# Side-chain changes in an antibody Fv designed against DivK

The starting design was an antibody Fv modelled against the bacterial polar-differentiation response regulator DivK. All structures and binding outcomes described here come from computation, not from measurement.

Target sequence: MSKKVLVVEDDPRSLKLVRDLVEALGYQALEAMNGLDGVIMAEEQHPDLIFMDIQMPVMDGLEAIKRIRALPSNNSIPIIVLTAYSLPTEESEIRASGCNDLMTKPIDTRRLVALLHEYLGAA

Starting design: VH: QVQLVQSGAEVKKPGSSVKVSCKASGGSFSRRGIGWVRQAPGQGLEWMGVIYLRVDYIDYPQRFQGRVTITADESTATAYMELRSLRSDDTAVYYCARPSEEYYRYGVLAYWGQGTLVTVSS VL: DIQMTQSPSSLSASVGDRVTITCRASDMIFNSLNWYQHKPGEAPKLLIYSDDKLHTGVPSRFSGSGSGTDFTLTINNLQPEDFATYYCQQYFSATPSFGGGTKVEIK

Backbone model:
Amino acid sequence: MSKKVLVVEDDPRSLKLVRDLVEALGYQALEAMNGLDGVIMAEEQHPDLIFMDIQMPVMDGLEAIKRIRALPSNNSIPIIVLTAYSLPTEESEIRASGCNDLMTKPIDTRRLVALLHEYLGAA
Amino acid sequence: QVQLVQSGAEVKKPGSSVKVSCKASGGSFSRRGIGWVRQAPGQGLEWMGVIYLRVDYIDYPQRFQGRVTITADESTATAYMELRSLRSDDTAVYYCARPSEEYYRYGVLAYWGQGTLVTVSS
Amino acid sequence: DIQMTQSPSSLSASVGDRVTITCRASDMIFNSLNWYQHKPGEAPKLLIYSDDKLHTGVPSRFSGSGSGTDFTLTINNLQPEDFATYYCQQYFSATPSFGGGTKVEIK
């Protein structure tokens, strides 16, 4: 039974890139295109790890993380933030949100693979 | 098999408020959001807001902020939409709607109530 | 807010015709465009979701196409029960919004 990775990203090209890499490594990919759908899928689909973009329609990633951490169950799932921001103040806010790690865009595939292995181990 | 049954038609005076109920049956009440849509005579459909109890999410369009309140009672499987400070242009058929179990996206409205006519006249 | 513009506002057609209805979004949307059929005295009925996916139980003569800002509903082999008003609706942004509607009338 493969581990499940939820990818929450509103840009179809970025979503496809992360999904394809997740699947190539032997994990099952789940997809959401905004923070609200991400919270719903975290609650219902029980992913083992979440990649979460910050800027999204309907609900941004910081609000989504807050809501996931407030769920009655599934509230400790590892969350890795995907961000275009690199300023120290923005990074500090992201790290205070309850996420486990962050990665700047554009996505470094070596870094992404390393994070998956760190949090999930072998597929 | 999901059914949404709304309260009956109402006639209201300007300045008053109306509270329309939407009772769900034949499925899990809290697993999907309940949205509200209205249609004034001769007009198209207009989104009014949503409640999604399971994830503690409520949202209203800016034009209805301060005038609309959407609530839900999980024990009775009933959602409510209250519109305050009624004007004559609030005369419309008000619908509740929700996604089917196969859709997670709250904006995909597969099930609709029968509609509630609210008439605002002096 | 994302505004949805439908055209035409009405059209006349005969049973058996192929009709097309267009919908344009004021900003890019992704996998978030629905089509509804609405008849007087009835609640709206979902036809198409996520741009081009047919809702369960909807006849295959209905199809959706397009992406980004430009979307089309096509009805092949128009049937008597298809005379109605059709609405597109986006749900990409926080405030879902509907197009103005297209009334399909018998010629």
């Amino acid at each position: 039974m493969s581990k499940k990775v939820l990818v929450v990203e509103d840009d179809p090209r970025s979503l496809k890139l992360v999904r394809d890499l997740v699947e190539a490594l032997g994990y099952q990919a789940l997809e959401a295109m905004n923070g609200l759908d991400g919270v719903i899928m975290a609650e219902e689909q029980h992913p083992d790890l979440i990649f979460m973009d910050i800027q999204m329609p309907v609900m941004d990633g910081l609000e989504a993380i807050k809501r996931i951490r407030a769920l009655p169950s599934n509230n400790s799932i590892p969350i890795i933030v995907l961000t275009a921001y690199s300023l120290p103040t923005e990074e500090s806010e992201i790290r205070a949100s309850g996420c486990n790690d962050l990665m700047t865009k554009p996505i470094d595939t070596r870094r992404l693979v390393a994070l998956l292995h760190e949090y999930l181990g072998a597929a | 098999q999901v059914q949404l049954v709304q309260s009956g038609a109402e006639v209201k005076k300007p300045g008053s408020s109306v509270k329309v109920s939407c009772k769900a049956s034949g499925g899990s009440f809290s697993r999907r959001g309940i949205g509200w849509v209205r249609q004034a005579p001769g007009q198209g459909l207009e989104w009014m807001g949503v409640i999604y109890l399971r994830v503690d999410y409520i949202d209203y369009p800016q034009r209805f902020q301060g005038r609309v309140t959407i609530t839900a009672d999980e024990s009775t499987a009933t959602a409510y939409m209250e519109l305050r400070s009624l004007r004559s242009d609030d005369t419309a058929v008000y619908y509740c709607a929700r996604p089917s179990e196969e859709y997670y996206r709250y904006g995909v409205l597969a099930y609709w109530g029968q509609g509630t006519l609210v008439t605002v006249s002096s | 807010d994302i505004q949805m513009t439908q055209s035409p506002s009405s059209l006349s057609a005969s049973v058996g015709d192929r009709v097309t209805i267009t919908c344009r979004a004021s900003d890019m949307i992704f996998n978030s465009l629905n089509w509804y059929q609405h008849k007087p005295g009835e609640a709206p009925k979902l036809l198409i979701y996520s741009d081009d996916k047919l809702h369960t139980g909807v006849p295959s003569r209905f199809s959706g196409s397009g992406s980004g800002t430009d979307f089309t509903l096509t009805i092949n082999n128009l049937q008597p029960e298809d005379f109605a008003t059709y609405y597109c609706q986006q749900y990409f942004s926080a405030t879902p919004s509907f197009g103005g509607g297209t009334k399909v009338e018998i010629k």

Numbering is sequential along each chain. Binder residues are marked VH or VL, and unmarked residues belong to the target.

The Fv lay across a helix and its neighbouring loops. VH Arg31 and Arg32 formed salt bridges with Glu44, VH Arg54 with Glu43, and VH Arg105 with Asp37. VH Tyr52, Val55, Tyr57 and Tyr106 covered a hydrophobic patch comprising Leu36, Val39, Ile40, Val58 and Met59. VL Phe30, Asn31 and Phe92 rested against Pro12, Met33 and Pro57.

Each mutant was built from, and compared with, the best design so far, called the reference.

## Mutant 1: VH Y106M

VH Y106M, in CDR-H3, was predicted to leave binding about the same. The tyrosine had packed against Leu36 and Val58, whereas methionine only grazed Leu36, Asp37 and Ile40. The looser contact carried no evident cost, but the reference stayed unchanged.

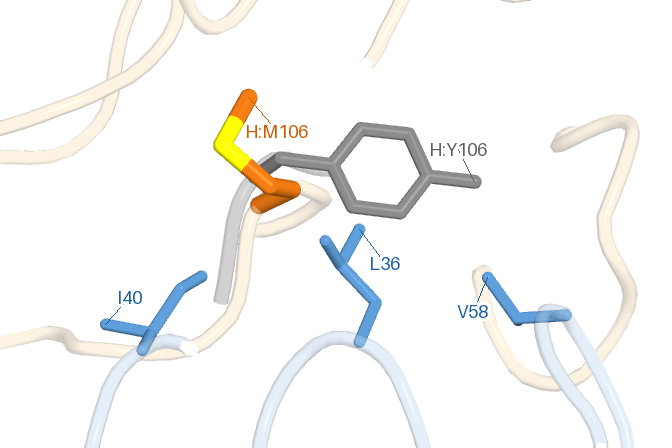
VH Y106M near Leu36, Ile40 and Val58, with the old side chain gray, the new one orange and target residues blue. In every panel, a dashed line is a polar contact in that particular model; the text counts only contacts that most of the models share.

## Mutant 2: VH R54V

The CDR-H2 change VH R54V was predicted to impair binding and was discarded. Arginine had both lain against Glu43 and paired with its charge. Valine cannot form a salt bridge, a plausible cause, although the mutant could not be placed reliably on the target.

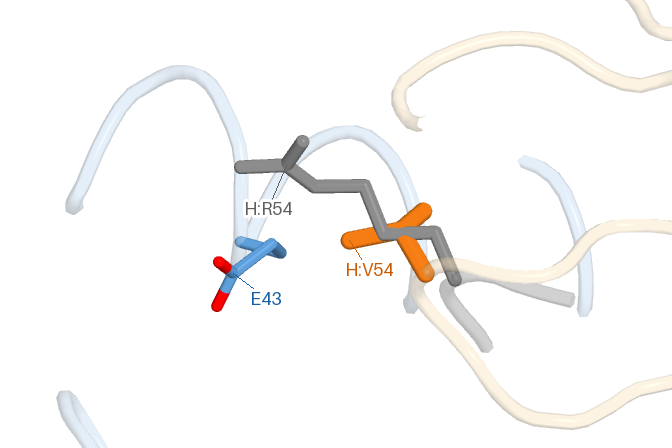
VH R54V beside Glu43.

## Mutant 3: VH Y106F / VL F92W

Together, VH Y106F and VL F92W were predicted to improve binding, giving a new reference. VH Phe106 kept the contacts with Leu36 and Val58 without a hydroxyl. In CDR-L3, the larger ring of VL Trp92 retained Pro57 and also reached Asp10 and Met33. That wider coverage may have helped, but neither change was tested alone.

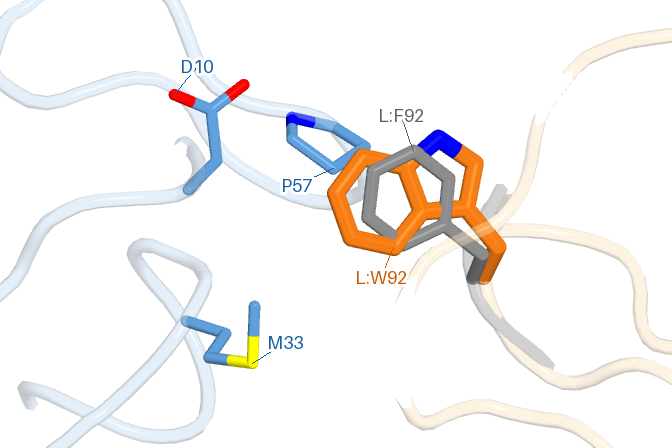
VL F92W with Asp10, Met33 and Pro57.

## Mutant 4: VH R54V

On this background, VH R54V had a negative predicted effect and was not kept. Valine still touched Glu43, and VH Arg105 gained contact with Met33, but the salt bridge was gone. Nonpolar contact apparently could not replace the charge pair.

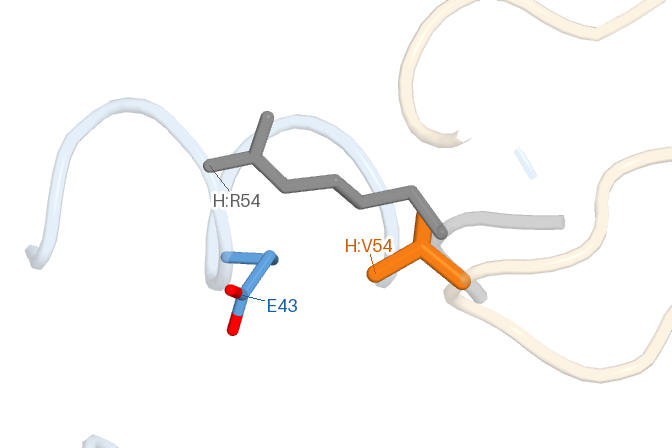
VH R54V next to Glu43.

## Mutant 5: VH Y57N/Y104R

VH Y57N/Y104R was predicted to impair binding severely and was rejected. VH Tyr57 in CDR-H2 had covered Leu36 and Met59, while VH Tyr104 in CDR-H3 had lain against Met41 and hydrogen-bonded to Gln45. Polar replacements may suit these methionine-bearing surfaces poorly, but no dependable binding geometry emerged to show this.

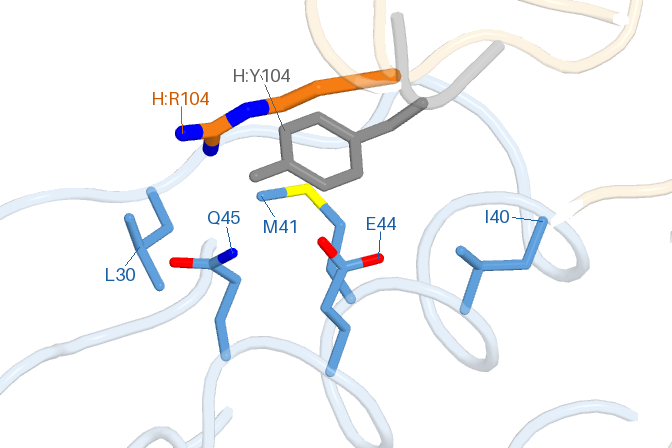
VH Y104R, overlaid on the earlier design's pose, with target Leu30, Ile40, Met41, Glu44 and Gln45.

## Mutant 6: VL S93R

For VL S93R in CDR-L3, the predicted effect was strongly negative, and serine was retained. The small serine had only brushed Val58. A long, charged side chain may be hard to accommodate beside that nonpolar residue, though the mutant's position on the target was uncertain.

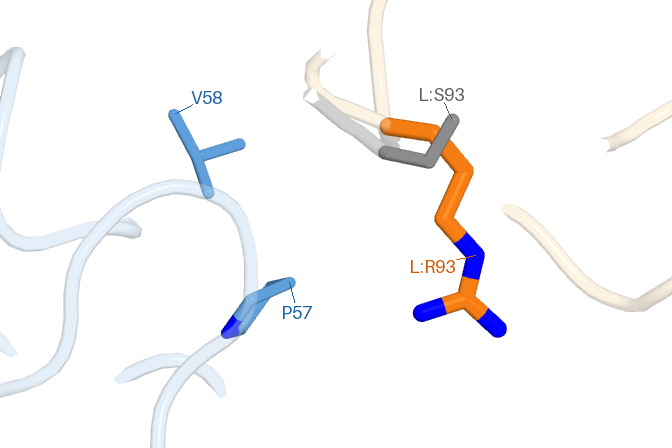
VL S93R near Pro57 and Val58.

## Mutant 7: VH R54M/Y57L/Y104R

Combining VH R54M, Y57L and Y104R was predicted to impair binding greatly, so the reference stood. The changes removed the charge facing Glu43, the ring over Leu36 and Met59, and the ring beside Met41 and Gln45. The complex could not be modelled with confidence, and no single change could be blamed.

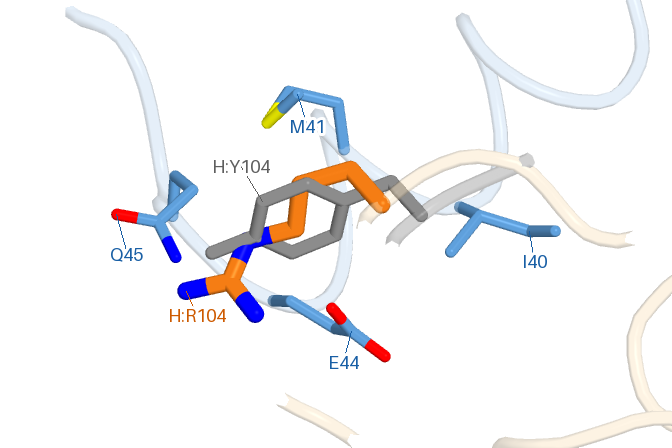
VH Y104R with Ile40, Met41, Glu44 and Gln45.

## Mutant 8: VH Y52I

VH Y52I in CDR-H2 was predicted to improve binding and became the reference. Tyrosine had leaned on Ile40, whereas isoleucine packed against Leu36. A compact, branched hydrocarbon seemingly fitted this aliphatic face of the helix better than a bulky ring.

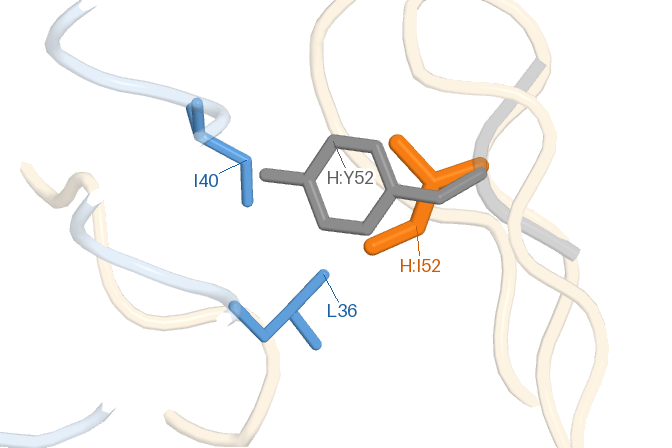
VH Y52I with Leu36 and Ile40.

## Mutant 9: VH S100G

The predicted effect of VH S100G was positive, and the change was carried forward. Neither serine nor glycine at this CDR-H3 position touched the target consistently, so contacts did not explain the result. Glycine's backbone freedom may have eased the loop's conformation.

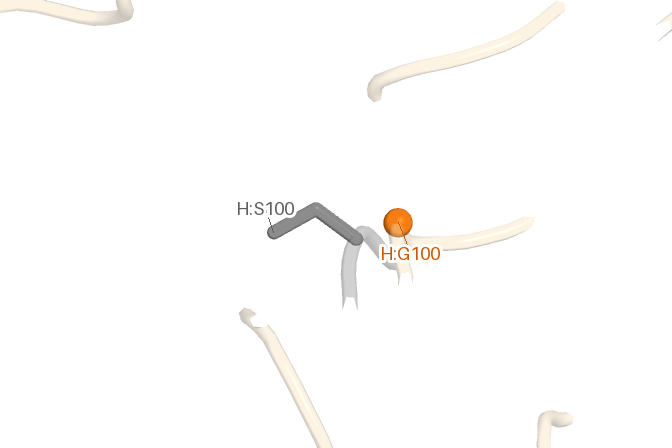
VH S100G, with no target residue close enough to be drawn.

## Mutant 10: VH I52Y / VL W92F

Restoring two original residues through VH I52Y and VL W92F was predicted to impair binding sharply, and both reversions were dropped. VH Tyr52 returned from Leu36 to Ile40, while VL Phe92 held Pro57 but lost Asp10 and Met33. This agreed with the earlier gains without revealing each position's share.

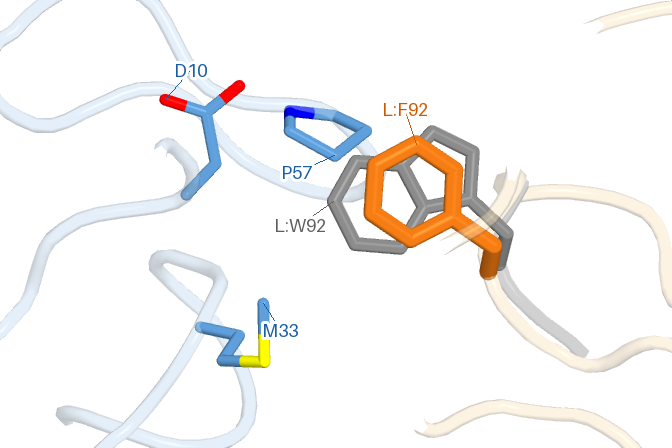
VL W92F with Asp10, Met33 and Pro57.

## Mutant 11: VH Y104P

VH Y104P had a negative predicted effect, leaving the reference in place. In this background the tyrosine had hydrogen-bonded to the Glu31 backbone and packed against Asp37 and Met41. Proline made no such bond and scarcely reached Asp37 or Met41, which probably accounted for the loss.

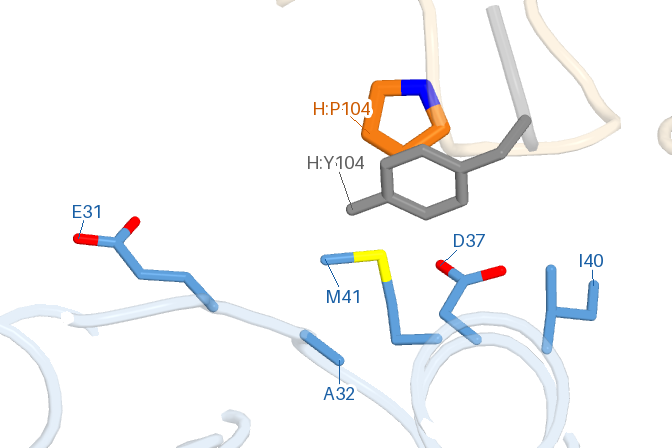
VH Y104P with Glu31, Ala32, Asp37, Ile40 and Met41.

## Mutant 12: VH R54V

Introduced into the current reference, VH R54V was again predicted to impair binding and was set aside. Valine kept contact with Glu43 but lost the salt bridge. Elsewhere, VH Ile52 gained Ile40 and VL Trp92 lost Met33. The consistent penalty across backgrounds pointed to the value of the charge pair.

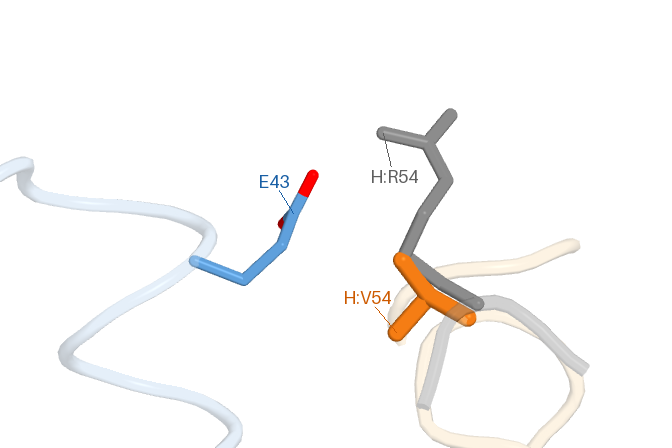
VH R54V facing Glu43.

## Mutant 13: VH R54Y/Y104R

A large negative effect was predicted for VH R54Y/Y104R, which was not adopted. It gave up the salt bridge to Glu43 and the tyrosine that had engaged Glu31, Asp37 and Met41. Moving the positive charge to CDR-H3 apparently did not compensate, although no trustworthy arrangement of the complex was found.

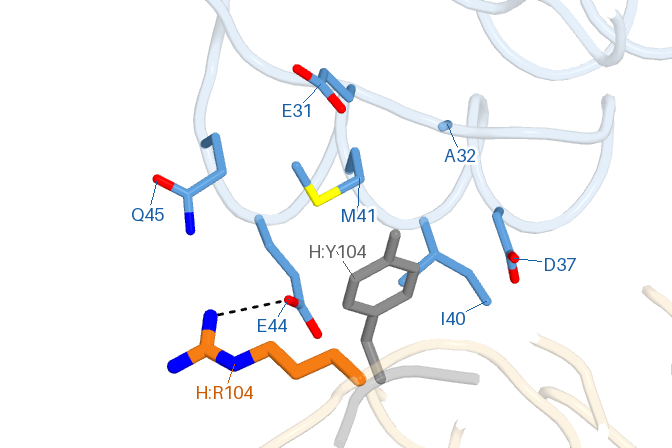
VH Y104R with Glu31, Ala32, Asp37, Ile40, Met41, Glu44 and Gln45.

## Mutant 14: VH R31V / VL F30L/W92Y

VH R31V with VL F30L/W92Y was predicted to impair binding substantially and was rejected. In CDR-H1, VH Arg31 had by now paired with Glu43, whereas valine merely rested against Glu44. In CDR-L1, VL Leu30 loosened the contact with Pro12. VL Tyr92 kept Pro57 and hydrogen-bonded to Asp10 but lost Met33.

Elsewhere, VH Arg105 stopped packing against Asp37, VH Ile52 gained Ile40, and VH Phe106 gained a backbone hydrogen bond to Asp37. The combined loss of charge and aromatic surface probably outweighed these additions.

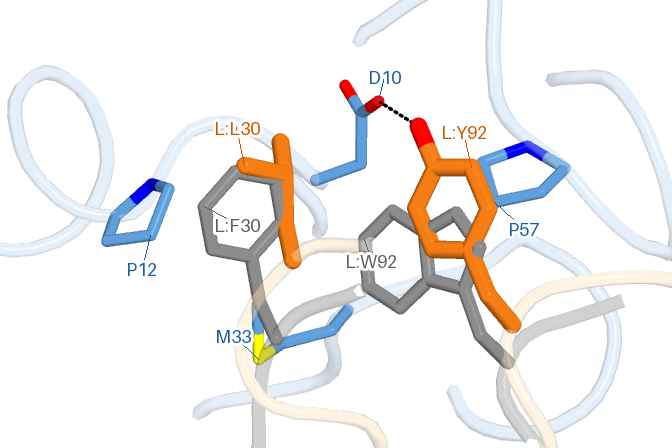
VL W92Y and F30L with Asp10, Pro12, Met33 and Pro57.

## Mutant 15: VH R105K/F106Y

The predicted effect of VH R105K/F106Y was negative, and neither change was kept. Lysine preserved the charge but hardly reached Asp37, losing arginine's salt bridge. VH Tyr106 kept Leu36 and added Val58 and a backbone hydrogen bond to Asp37. The lost bridge was a plausible cause, but the changes were not separated.

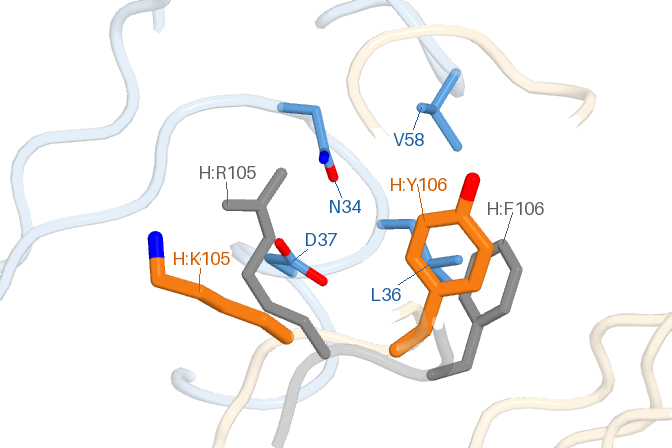
VH F106Y and R105K with Asn34, Leu36, Asp37 and Val58.

## Mutant 16: VH P99T/Y104P / VL Y91R

VH P99T/Y104P with VL Y91R was predicted to improve binding and became the reference. Neither VH Pro99 nor its replacement made steady target contact, and VH Pro104 gave up the tyrosine's contacts, only skimming Ile40 and Glu44. In CDR-L3, however, VL Arg91 formed a salt bridge with Asp37, where tyrosine had made no lasting contact.

VH Arg105 relinquished its own bridge to Asp37 and took over the Glu31 backbone hydrogen bond and Met41 packing. VH Phe106 gained a backbone hydrogen bond to Asp37, while VH Val55 lost Ile40. This exchange of roles may explain why VH Y104P, unfavorable alone, was accommodated here, though no single change could be credited.

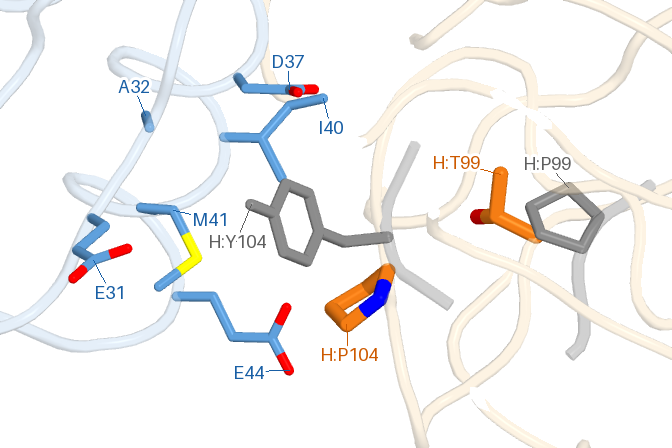
VH Y104P and P99T with Glu31, Ala32, Asp37, Ile40, Met41 and Glu44.

## The final design

Mutant 16 was the best overall, carrying VH Y52I/P99T/S100G/Y104P/Y106F and VL Y91R/F92W. It was predicted to bind far better than the starting design, and its interface was modelled with confidence.

Final design: VH: QVQLVQSGAEVKKPGSSVKVSCKASGGSFSRRGIGWVRQAPGQGLEWMGVIILRVDYIDYPQRFQGRVTITADESTATAYMELRSLRSDDTAVYYCARTGEEYPRFGVLAYWGQGTLVTVSS VL: DIQMTQSPSSLSASVGDRVTITCRASDMIFNSLNWYQHKPGEAPKLLIYSDDKLHTGVPSRFSGSGSGTDFTLTINNLQPEDFATYYCQQRWSATPSFGGGTKVEIK

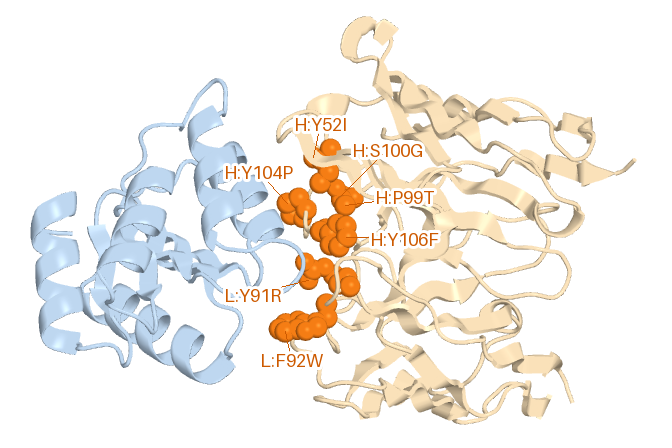
The final complex, with the target pale blue, the binder pale orange and side chains differing from the start as orange spheres.

## What the target wants from a binder

The predictions favored positive charges facing the acidic residues of the helix: VH Arg31 and Arg54 at Glu43, VH Arg32 at Glu44, and VL Arg91 at Asp37. VH Arg54 had the most direct support. VH Arg105 served the Glu31 backbone and Met41.

For the hydrophobic patch, they favored a branched aliphatic residue, VH Ile52, against Leu36. The best design also placed VH Val55 on Val39, and VH Tyr57 and Phe106 over Leu36, Met59 and Val58, with backbone hydrogen bonds linking VH Val55 and Asp56 to Arg67. Large rings at VL 30 and 92 covered the loops around Pro12, Met33 and Pro57. Away from the interface, glycine was preferred to serine at VH 100.

The predictions argued against neutralizing VH Arg54, placing arginine at VL 93, and removing VH Tyr104 without replacing its contacts. Arginine at VH 104, lysine at VH 105 and smaller residues at VH 57 or VL 92 also fared poorly, though only in combination with other changes.